# Designing a nanobody against a Chloroflexota DUF2179 protein

The target is a DUF2179 domain-containing protein from Chloroflexota, or possibly one domain of it: MPIESLAISLFIFLLRVTNNVIGTVRIIVVSRGRRGWGFGLASLESLLFAYTAGHVITDLENLPKLAAYVLGFAVGGLVGVQVENRFVKAYECVTTITSRETAHKMALALRKAGHGVTEIMGEGAHGAVEELRIIVHRRDLPQVIRIIHAIKEDAFVTVEHSEFIRGGWIRAHRK

The starting binder is a nanobody (VHH): EVQLVESGGGLVQAGGSLRLSCVASGIDKDLFLKAWYRQPPGNERDWVATIYEDDTRYADSVKGRFTVSRDNAKNTLYLQMNSLEPEDTATYYCWDVVRDIWGQGTLVTVSS

Computed backbone of the complex, before any changes:
């Protein structure tokens, strides 16, 4: 395998990864209503595709180039998911429902750890229950879940994406 | 930062007793939500007990035999283990739940 073929294959791989990242950014930008930026990113995305595809299509017998093209697309997809997670899924709403006494203990522990907690009273089949609702930044999600499960190991917890628009107690000052 | 140091592990015969200590040092060394875990040889860490303020909870496998207590003046969490069985052989860890900080562990071996 010639060294020039490997260098070109690596270059194609990196361009394909970049191409997918640009595609993910374009989707995020368009979903937020920034159509001018979306148009520009789509144009760049198309240019990178044409260049890399041109190199592969004209030399399909070069397996390192073809592999780099294919794997670059796949790896770029994984990187794109990480980019999307950083920009789209920044805040989470954590919800748990349990007995009133246990829920109150959870709420106190979460507040002592610096999180805003909403306690919602309810009635269940076996007596009074309480729903806790915590809106936290994704980076704090593991801590919230750890505290909940430390108090009740089998607590049922749901996590939903939340777009924070205004106000509220989202993040206590970290220590 | 918080540091956790376990001690008190060793070799003991089945039916014996052992008391583990976990000393918390550093900034924010408050003991309000801590847990004990153990890792048997070749297995994953298993939950043993949790203490929140004055409330304690235990795994079914150790309930009635193990007791968690704390001394806030010494910033020390204790695990009193009685009626030890060979199945209790493991490395025991102290865990700060809020800060996700583990101690280095202390080995407990229970011989037949």
């Amino acid at each position: 395998m010639p060294i020039e073929s490997l260098a070109i294959s690596l270059f194609i791989f990196l361009l394909r990864v970049t191409n997918n990242v640009i595609g993910t950014v374009r989707i995020i930008v368009v979903s937020r209503g920034r159509r001018g930026w979306g148009f520009g990113l789509a144009s760049l995305e198309s240019l990178l595709f044409a260049y890399t595809a041109g190199h592969v299509i004209t030399d399909l017998e070069n397996l390192p180039k073809l592999a780099a093209y294919v794997l670059g697309f796949a790896v770029g997809g994984l990187v794109g998911v990480q980019v999307e997670n950083r920009f789209v899924k920044a805040y989470e709403c954590v919800t748990t429902i349990t007995s009133r006494e246990t829920a109150h203990k959870m709420a106190l522990a979460l507040r002592k750890a610096g999180h805003g907690v909403t306690e919602i009273m309810g009635e269940g089949a076996h007596g009074a229950v309480e729903e806790l609702r915590i809106i936290v930044h994704r980076r704090d999600l593991p801590q919230v879940i750890r505290i909940i499960h430390a108090i009740k190991e089998d607590a049922f917890v749901t996590v939903e994406h939340s777009e924070f628009i205004r106000g509220g107690w989202i993040r206590a000052h970290r220590k | 930062e918080v540091q956790l140091v376990e001690s008190g592990g060793g070799l003991v015969q089945a039916g014996g007793s052992l008391r583990l200590s976990c000393v918390a040092s550093g900034i924010d060394k408050d003991l309000f939500l801590k847990a004990w875990y153990r890792q048997p040889p070749g297995n994953e860490r298993d939950w043993v007990a949790t203490i929140y303020e004055d409330d304690t909870r235990y795994a079914d496998s150790v309930k009635g035999r193990f007791t968690v207590s704390r001394d806030n003046a010494k910033n020390t969490l204790y695990l009193q283990m009685n009626s030890l069985e060979p199945e209790d052989t493991a490395t025991y860890y102290c865990w700060d739940v809020v800060r996700d900080i583990w101690g280095q562990g202390t080995l407990v071996t229970v011989s037949s």

Numbering is sequential along each chain, not an antibody scheme. The target site is largely helical, with nonpolar A109, I147, A150 and I151 alongside positively charged K105, K112 and R146. All structures and outcomes here are computed predictions, not assay results. Each variant modifies the current lead, the best design so far, and only improvements carry forward.

## 1. D55Y

Binder D55, in CDR2, forms a salt bridge with target K105. Gain, loss or no change from D55Y?

Result: A predicted loss. No reliable bound structure emerges, plausibly because tyrosine removes the charge that pairs with K105.

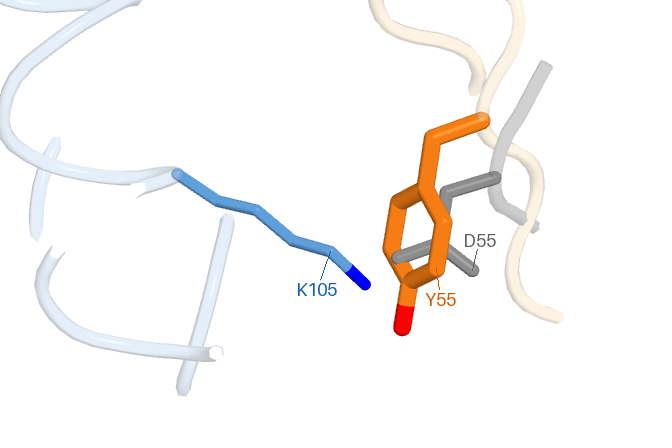
D55Y beside target K105, with the old side chain gray, the new one orange and target residues blue. Throughout, dashed lines are the polar contacts of just the one model drawn; the description keeps to bonds found in a majority of the models.

## 2. D28L/V97D

Binder D28, in CDR1, has no stable contact. V97, in CDR3, touches target R146 and A150, and its backbone hydrogen-bonds to R146. What does D28L/V97D do to target engagement?

Result: Probably much weaker engagement. The binder cannot be placed reliably. Burying a charge at position 97 may be costly, but neither substitution is isolated.

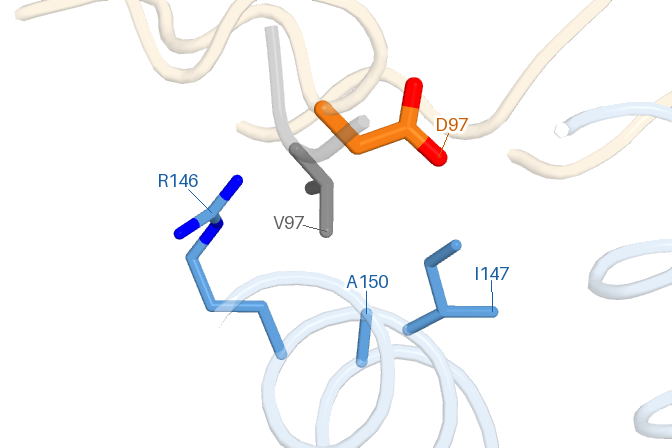
V97D laid onto the earlier pose, with target R146, I147 and A150.

## 3. D100W

Binder D100, in CDR3, rests against target R146 in a salt bridge. Would D100W make binding worse or better?

Result: Far worse, by prediction. No dependable pose remains, suggesting that the charge pair is an anchor that a bulky, neutral ring cannot replace.

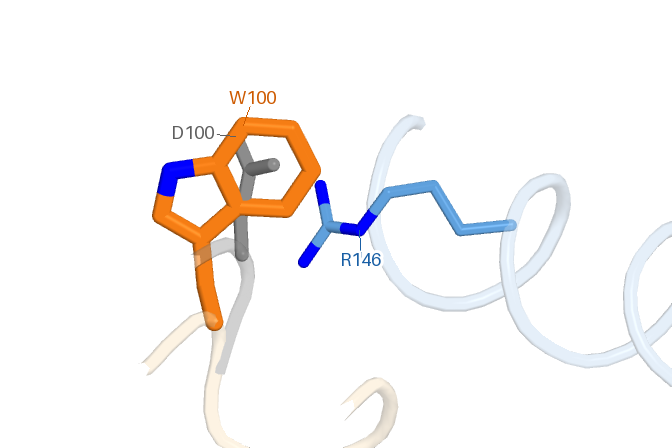
D100W with target R146.

## 4. D55E/V97N

Binder D55 pairs with target K105, while V97 meets target R146 and A150. Gain, loss or no change from D55E/V97N?

Result: Essentially no predicted change. In a shifted pose, E55 keeps the salt bridge, while N97 touches target I147 and hydrogen-bonds to Q143 and the A109 backbone. These contacts may offset those lost.

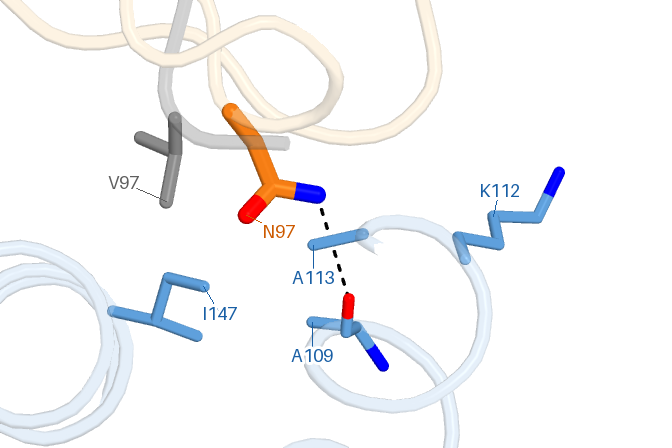
V97N, the old binder laid onto the new pose, with target A109, K112, A113 and I147.

## 5. R57I

Binder R57, in CDR2, only grazes target A150, I151 and E153. How does R57I affect engagement?

Result: Probably little change. I57 settles against target I151, and binder T50 hydrogen-bonds to the target's A150 backbone. Binder L33 loses A150, so the trade may be even.

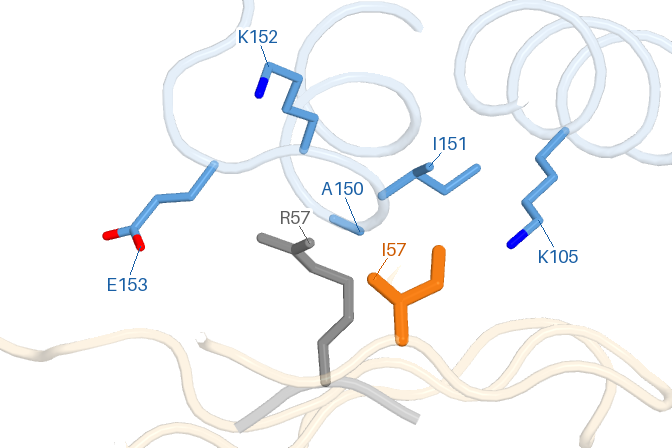
R57I with target K105, A150, I151, K152 and E153.

## 6. F32Y/R99P

Binder F32, in CDR1, lies against target A109 and K112; R99, in CDR3, brushes target R146. Would F32Y/R99P make binding worse or better?

Result: Neither, as modelled. The pose shifts, Y32 retains only K112, and P99 makes no lasting contact. Gains and losses elsewhere appear to balance.

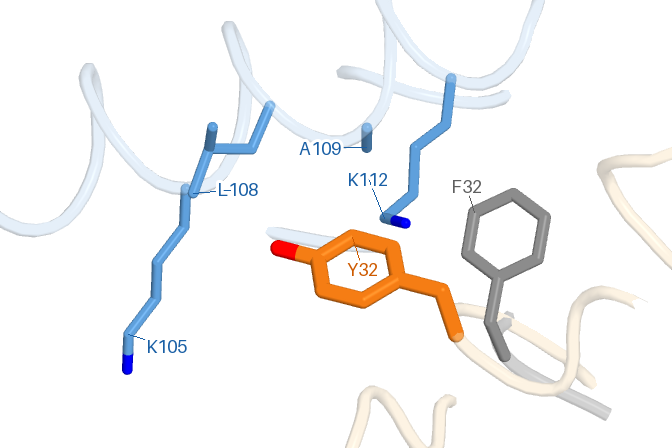
F32Y with target K105, L108, A109 and K112.

## 7. F32W

Binder F32 contacts target A109 and K112. Gain, loss or no change from F32W?

Result: No appreciable change is predicted. W32 holds neither contact, which suggests that aromatic packing here contributes little.

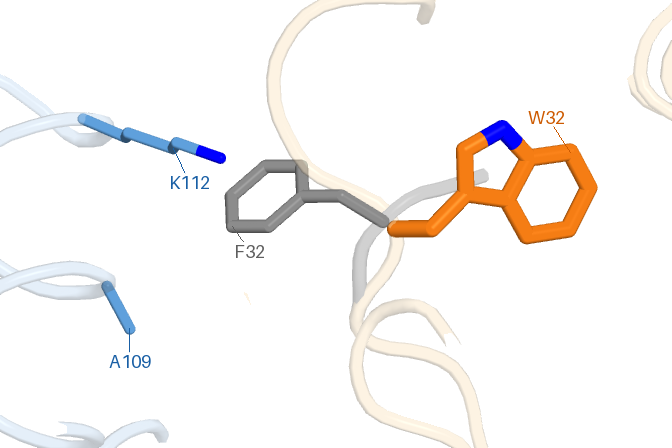
F32W with target A109 and K112.

## 8. L33Y

Binder L33, in CDR1, nestles against target I147 and A150. What does L33Y mean for engagement?

Result: Probably much weaker engagement. No convincing pose is found. Tyrosine may be too large or too polar for this nonpolar spot.

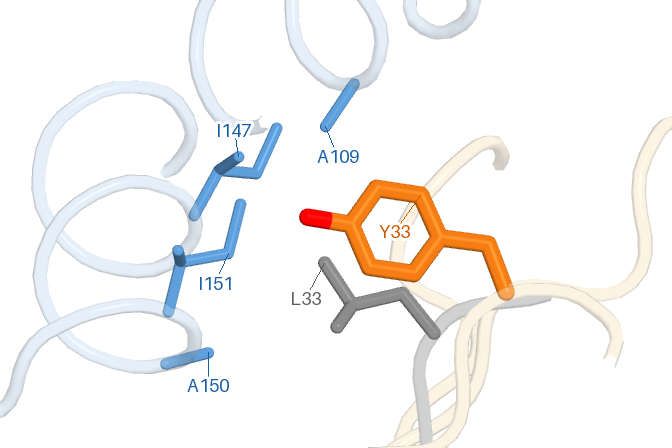
L33Y with target A109, I147, A150 and I151.

## 9. R57F

Binder R57 skims target A150, I151 and E153. Would R57F make binding worse or better?

Result: Neither, by prediction. F57 meets target K105 and I151, and binder T50 gains its hydrogen bond to target A150. Binder F32 loses its contacts, perhaps cancelling the benefit.

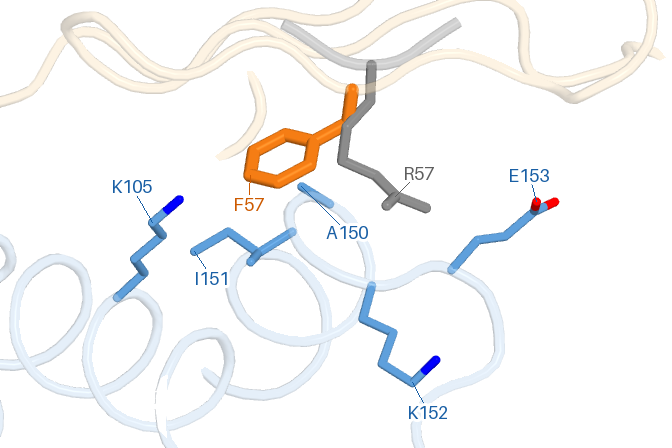
R57F with target K105, A150, I151, K152 and E153.

## 10. Y52L/R57F

Binder Y52, in CDR2, leans on target K105 and A109, while R57 scarcely reaches the target. Gain, loss or no change from Y52L/R57F?

Result: A predicted gain, and this becomes the current lead. L52 keeps both contacts and adds target I151; F57 touches K105 and I151. Binder T50 again bonds to target A150. Since R57F alone is neutral, leucine appears to make the difference, possibly by forming a nonpolar surface together with F57.

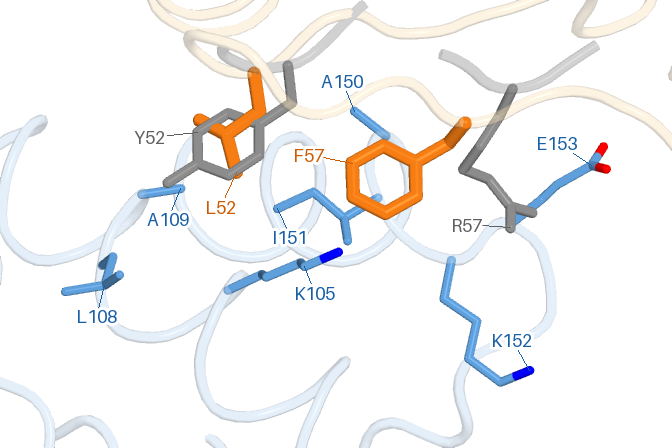
Y52L/R57F with target K105, L108, A109, A150, I151, K152 and E153.

## 11. V98N

Binder V98, in CDR3, now touches target A113 and I147, with backbone hydrogen bonds to Q143 and R146. How does V98N affect engagement?

Result: Probably weaker engagement. The backbone bonds survive, but the nonpolar contacts go, as does binder E53's salt bridge to target K112. Asparagine seems a poor match for this hydrophobic patch.

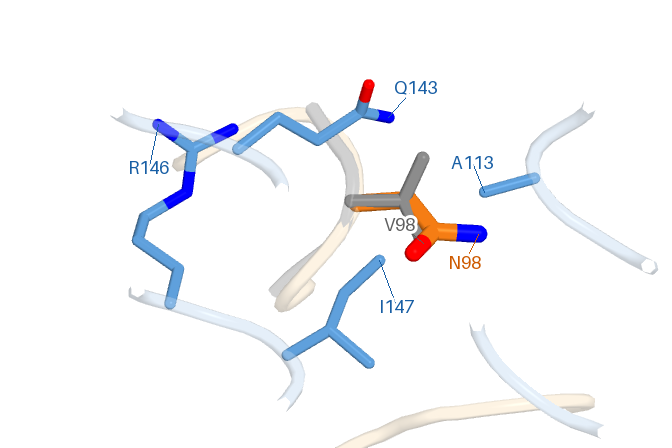
V98N with target A113, Q143, R146 and I147.

## 12. L52G

Binder L52 spans target K105, A109 and I151. Would L52G make binding worse or better?

Result: Worse, as modelled. Glycine keeps none of these contacts, supporting the idea that leucine fills useful space.

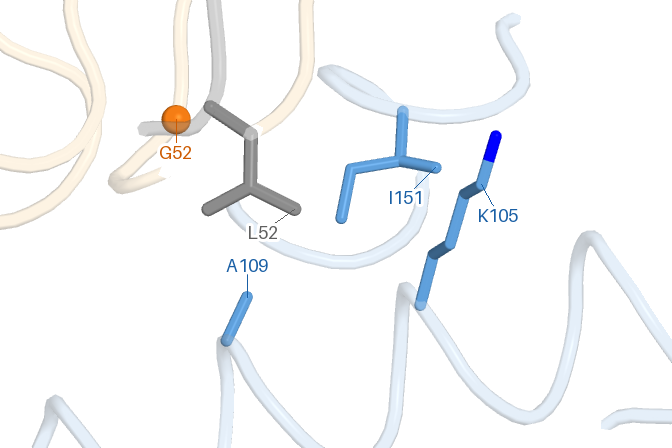
L52G with target K105, A109 and I151.

## 13. F32R

Binder F32 still rests on target A109 and K112. Gain, loss or no change from F32R?

Result: A predicted loss. R32 finds no stable partner, and binder V98 leaves target A113. F32W sheds the same position's contacts without penalty, so repulsion from K112 may matter here.

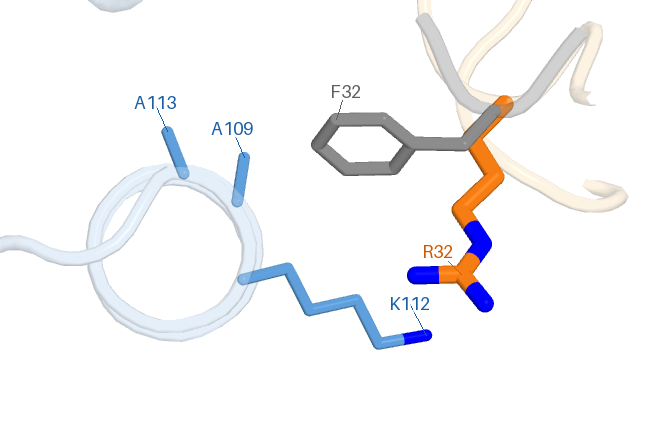
F32R with target A109, K112 and A113.

## 14. L52W/E53D

Binder L52 touches target K105, A109 and I151, and its neighbour E53 forms a salt bridge with target K112. What does L52W/E53D do to engagement?

Result: Probably much weaker engagement. The complex has no reliable structure. Tryptophan may crowd the interface, or the shorter aspartate may fall short of K112.

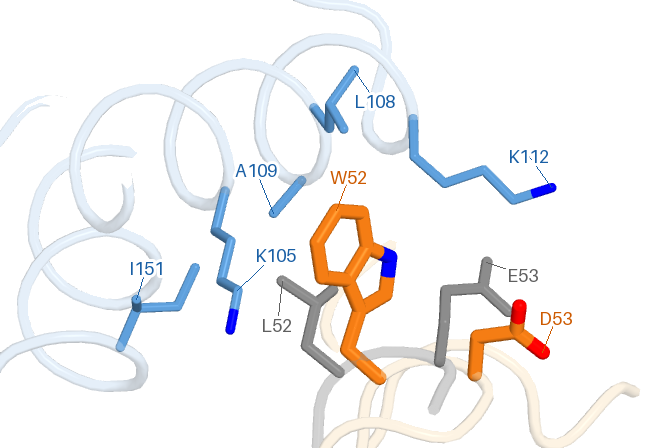
L52W/E53D with target K105, L108, A109, K112 and I151.

## 15. F32D/L52W

Binder F32 meets target A109 and K112; binder L52 meets K105, A109 and I151. Would F32D/L52W make binding worse or better?

Result: Worse, by prediction. D32 forms a salt bridge with K112, while W52 contacts target L108, A109 and K112. Losing leucine's contacts with K105 and I151 may outweigh these gains, though neither substitution can be singled out.

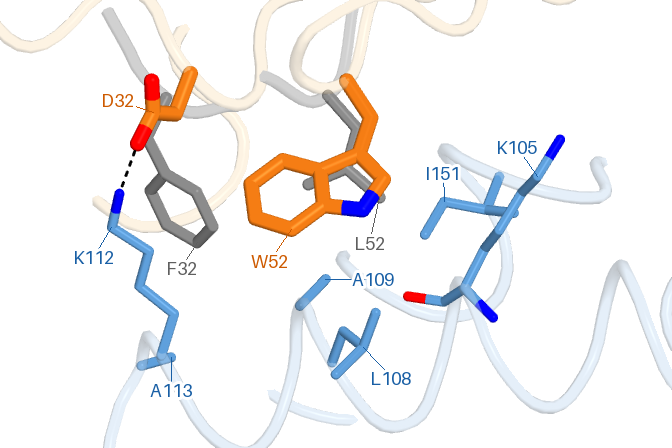
F32D/L52W with target K105, L108, A109, K112, A113 and I151.

## 16. F32S

The binder's F32 ring sits against target A109 and K112. Gain, loss or no change from F32S?

Result: A predicted gain, making this the current lead. S32 hydrogen-bonds to K112 and the pose shifts. Binder L33 moves from target I147 to A109 and K112, and framework W47 reaches target A150, although binder L52 loses I151. A small polar residue may let the binder seat better.

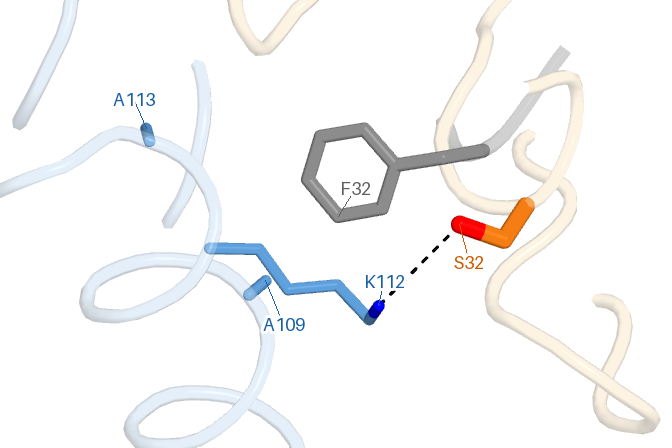
F32S with target A109, K112 and A113.

## 17. L33M/D100E

Binder L33 now touches target A109 and K112; binder D100 touches target Q143 and pairs with R146. How does L33M/D100E affect engagement?

Result: Probably weaker engagement. Binder M33 and L52 both lose K112. E100 keeps the salt bridge but approaches the target's negatively charged D140. Lost packing, repulsion or both could be responsible.

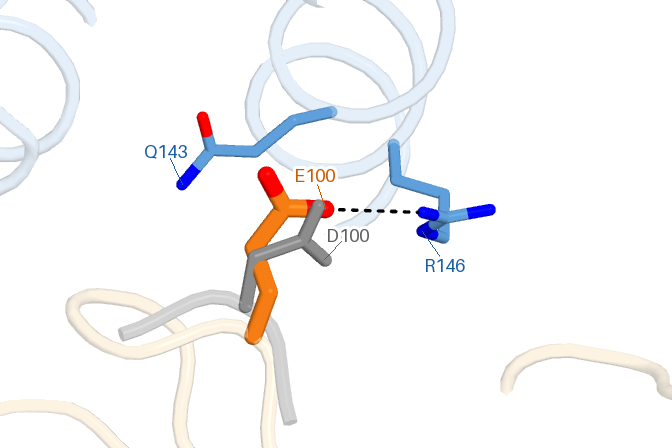
D100E with target Q143 and R146.

## What this target wants from a binder

The best design carries F32S/Y52L/R57F: EVQLVESGGGLVQAGGSLRLSCVASGIDKDLSLKAWYRQPPGNERDWVATILEDDTFYADSVKGRFTVSRDNAKNTLYLQMNSLEPEDTATYYCWDVVRDIWGQGTLVTVSS

It is predicted to bind far better than the start, with moderate confidence in the modelled interface.

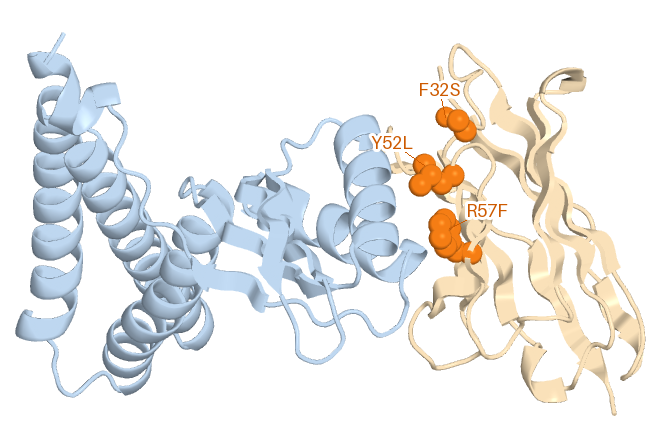
The final complex, target pale blue and binder pale orange, with side chains that differ from the start as orange spheres.

The predictions favor acidic binder residues facing the target's positive charges: E53 with K112, D55 with K105 and D100 with R146. They also favor medium-sized nonpolar side chains, binder L33 and L52, around target A109. Binder F57 covers target K105 and I151, though it brings no gain alone. At binder position 32, a small hydrogen-bonding serine does best of those tried. Binder W47 and T50 add support at target A150, as do binder W95, V97 and W102 across target Q143, R146 and I147.

The predictions disfavor aromatics in place of binder D55 or D100, tyrosine at 33, arginine at 32, glycine at 52 and, in the earlier pose, asparagine at 98. Tryptophan at 52, aspartate at 97 and glutamate at 100 are also suspect, but each appears only alongside another substitution.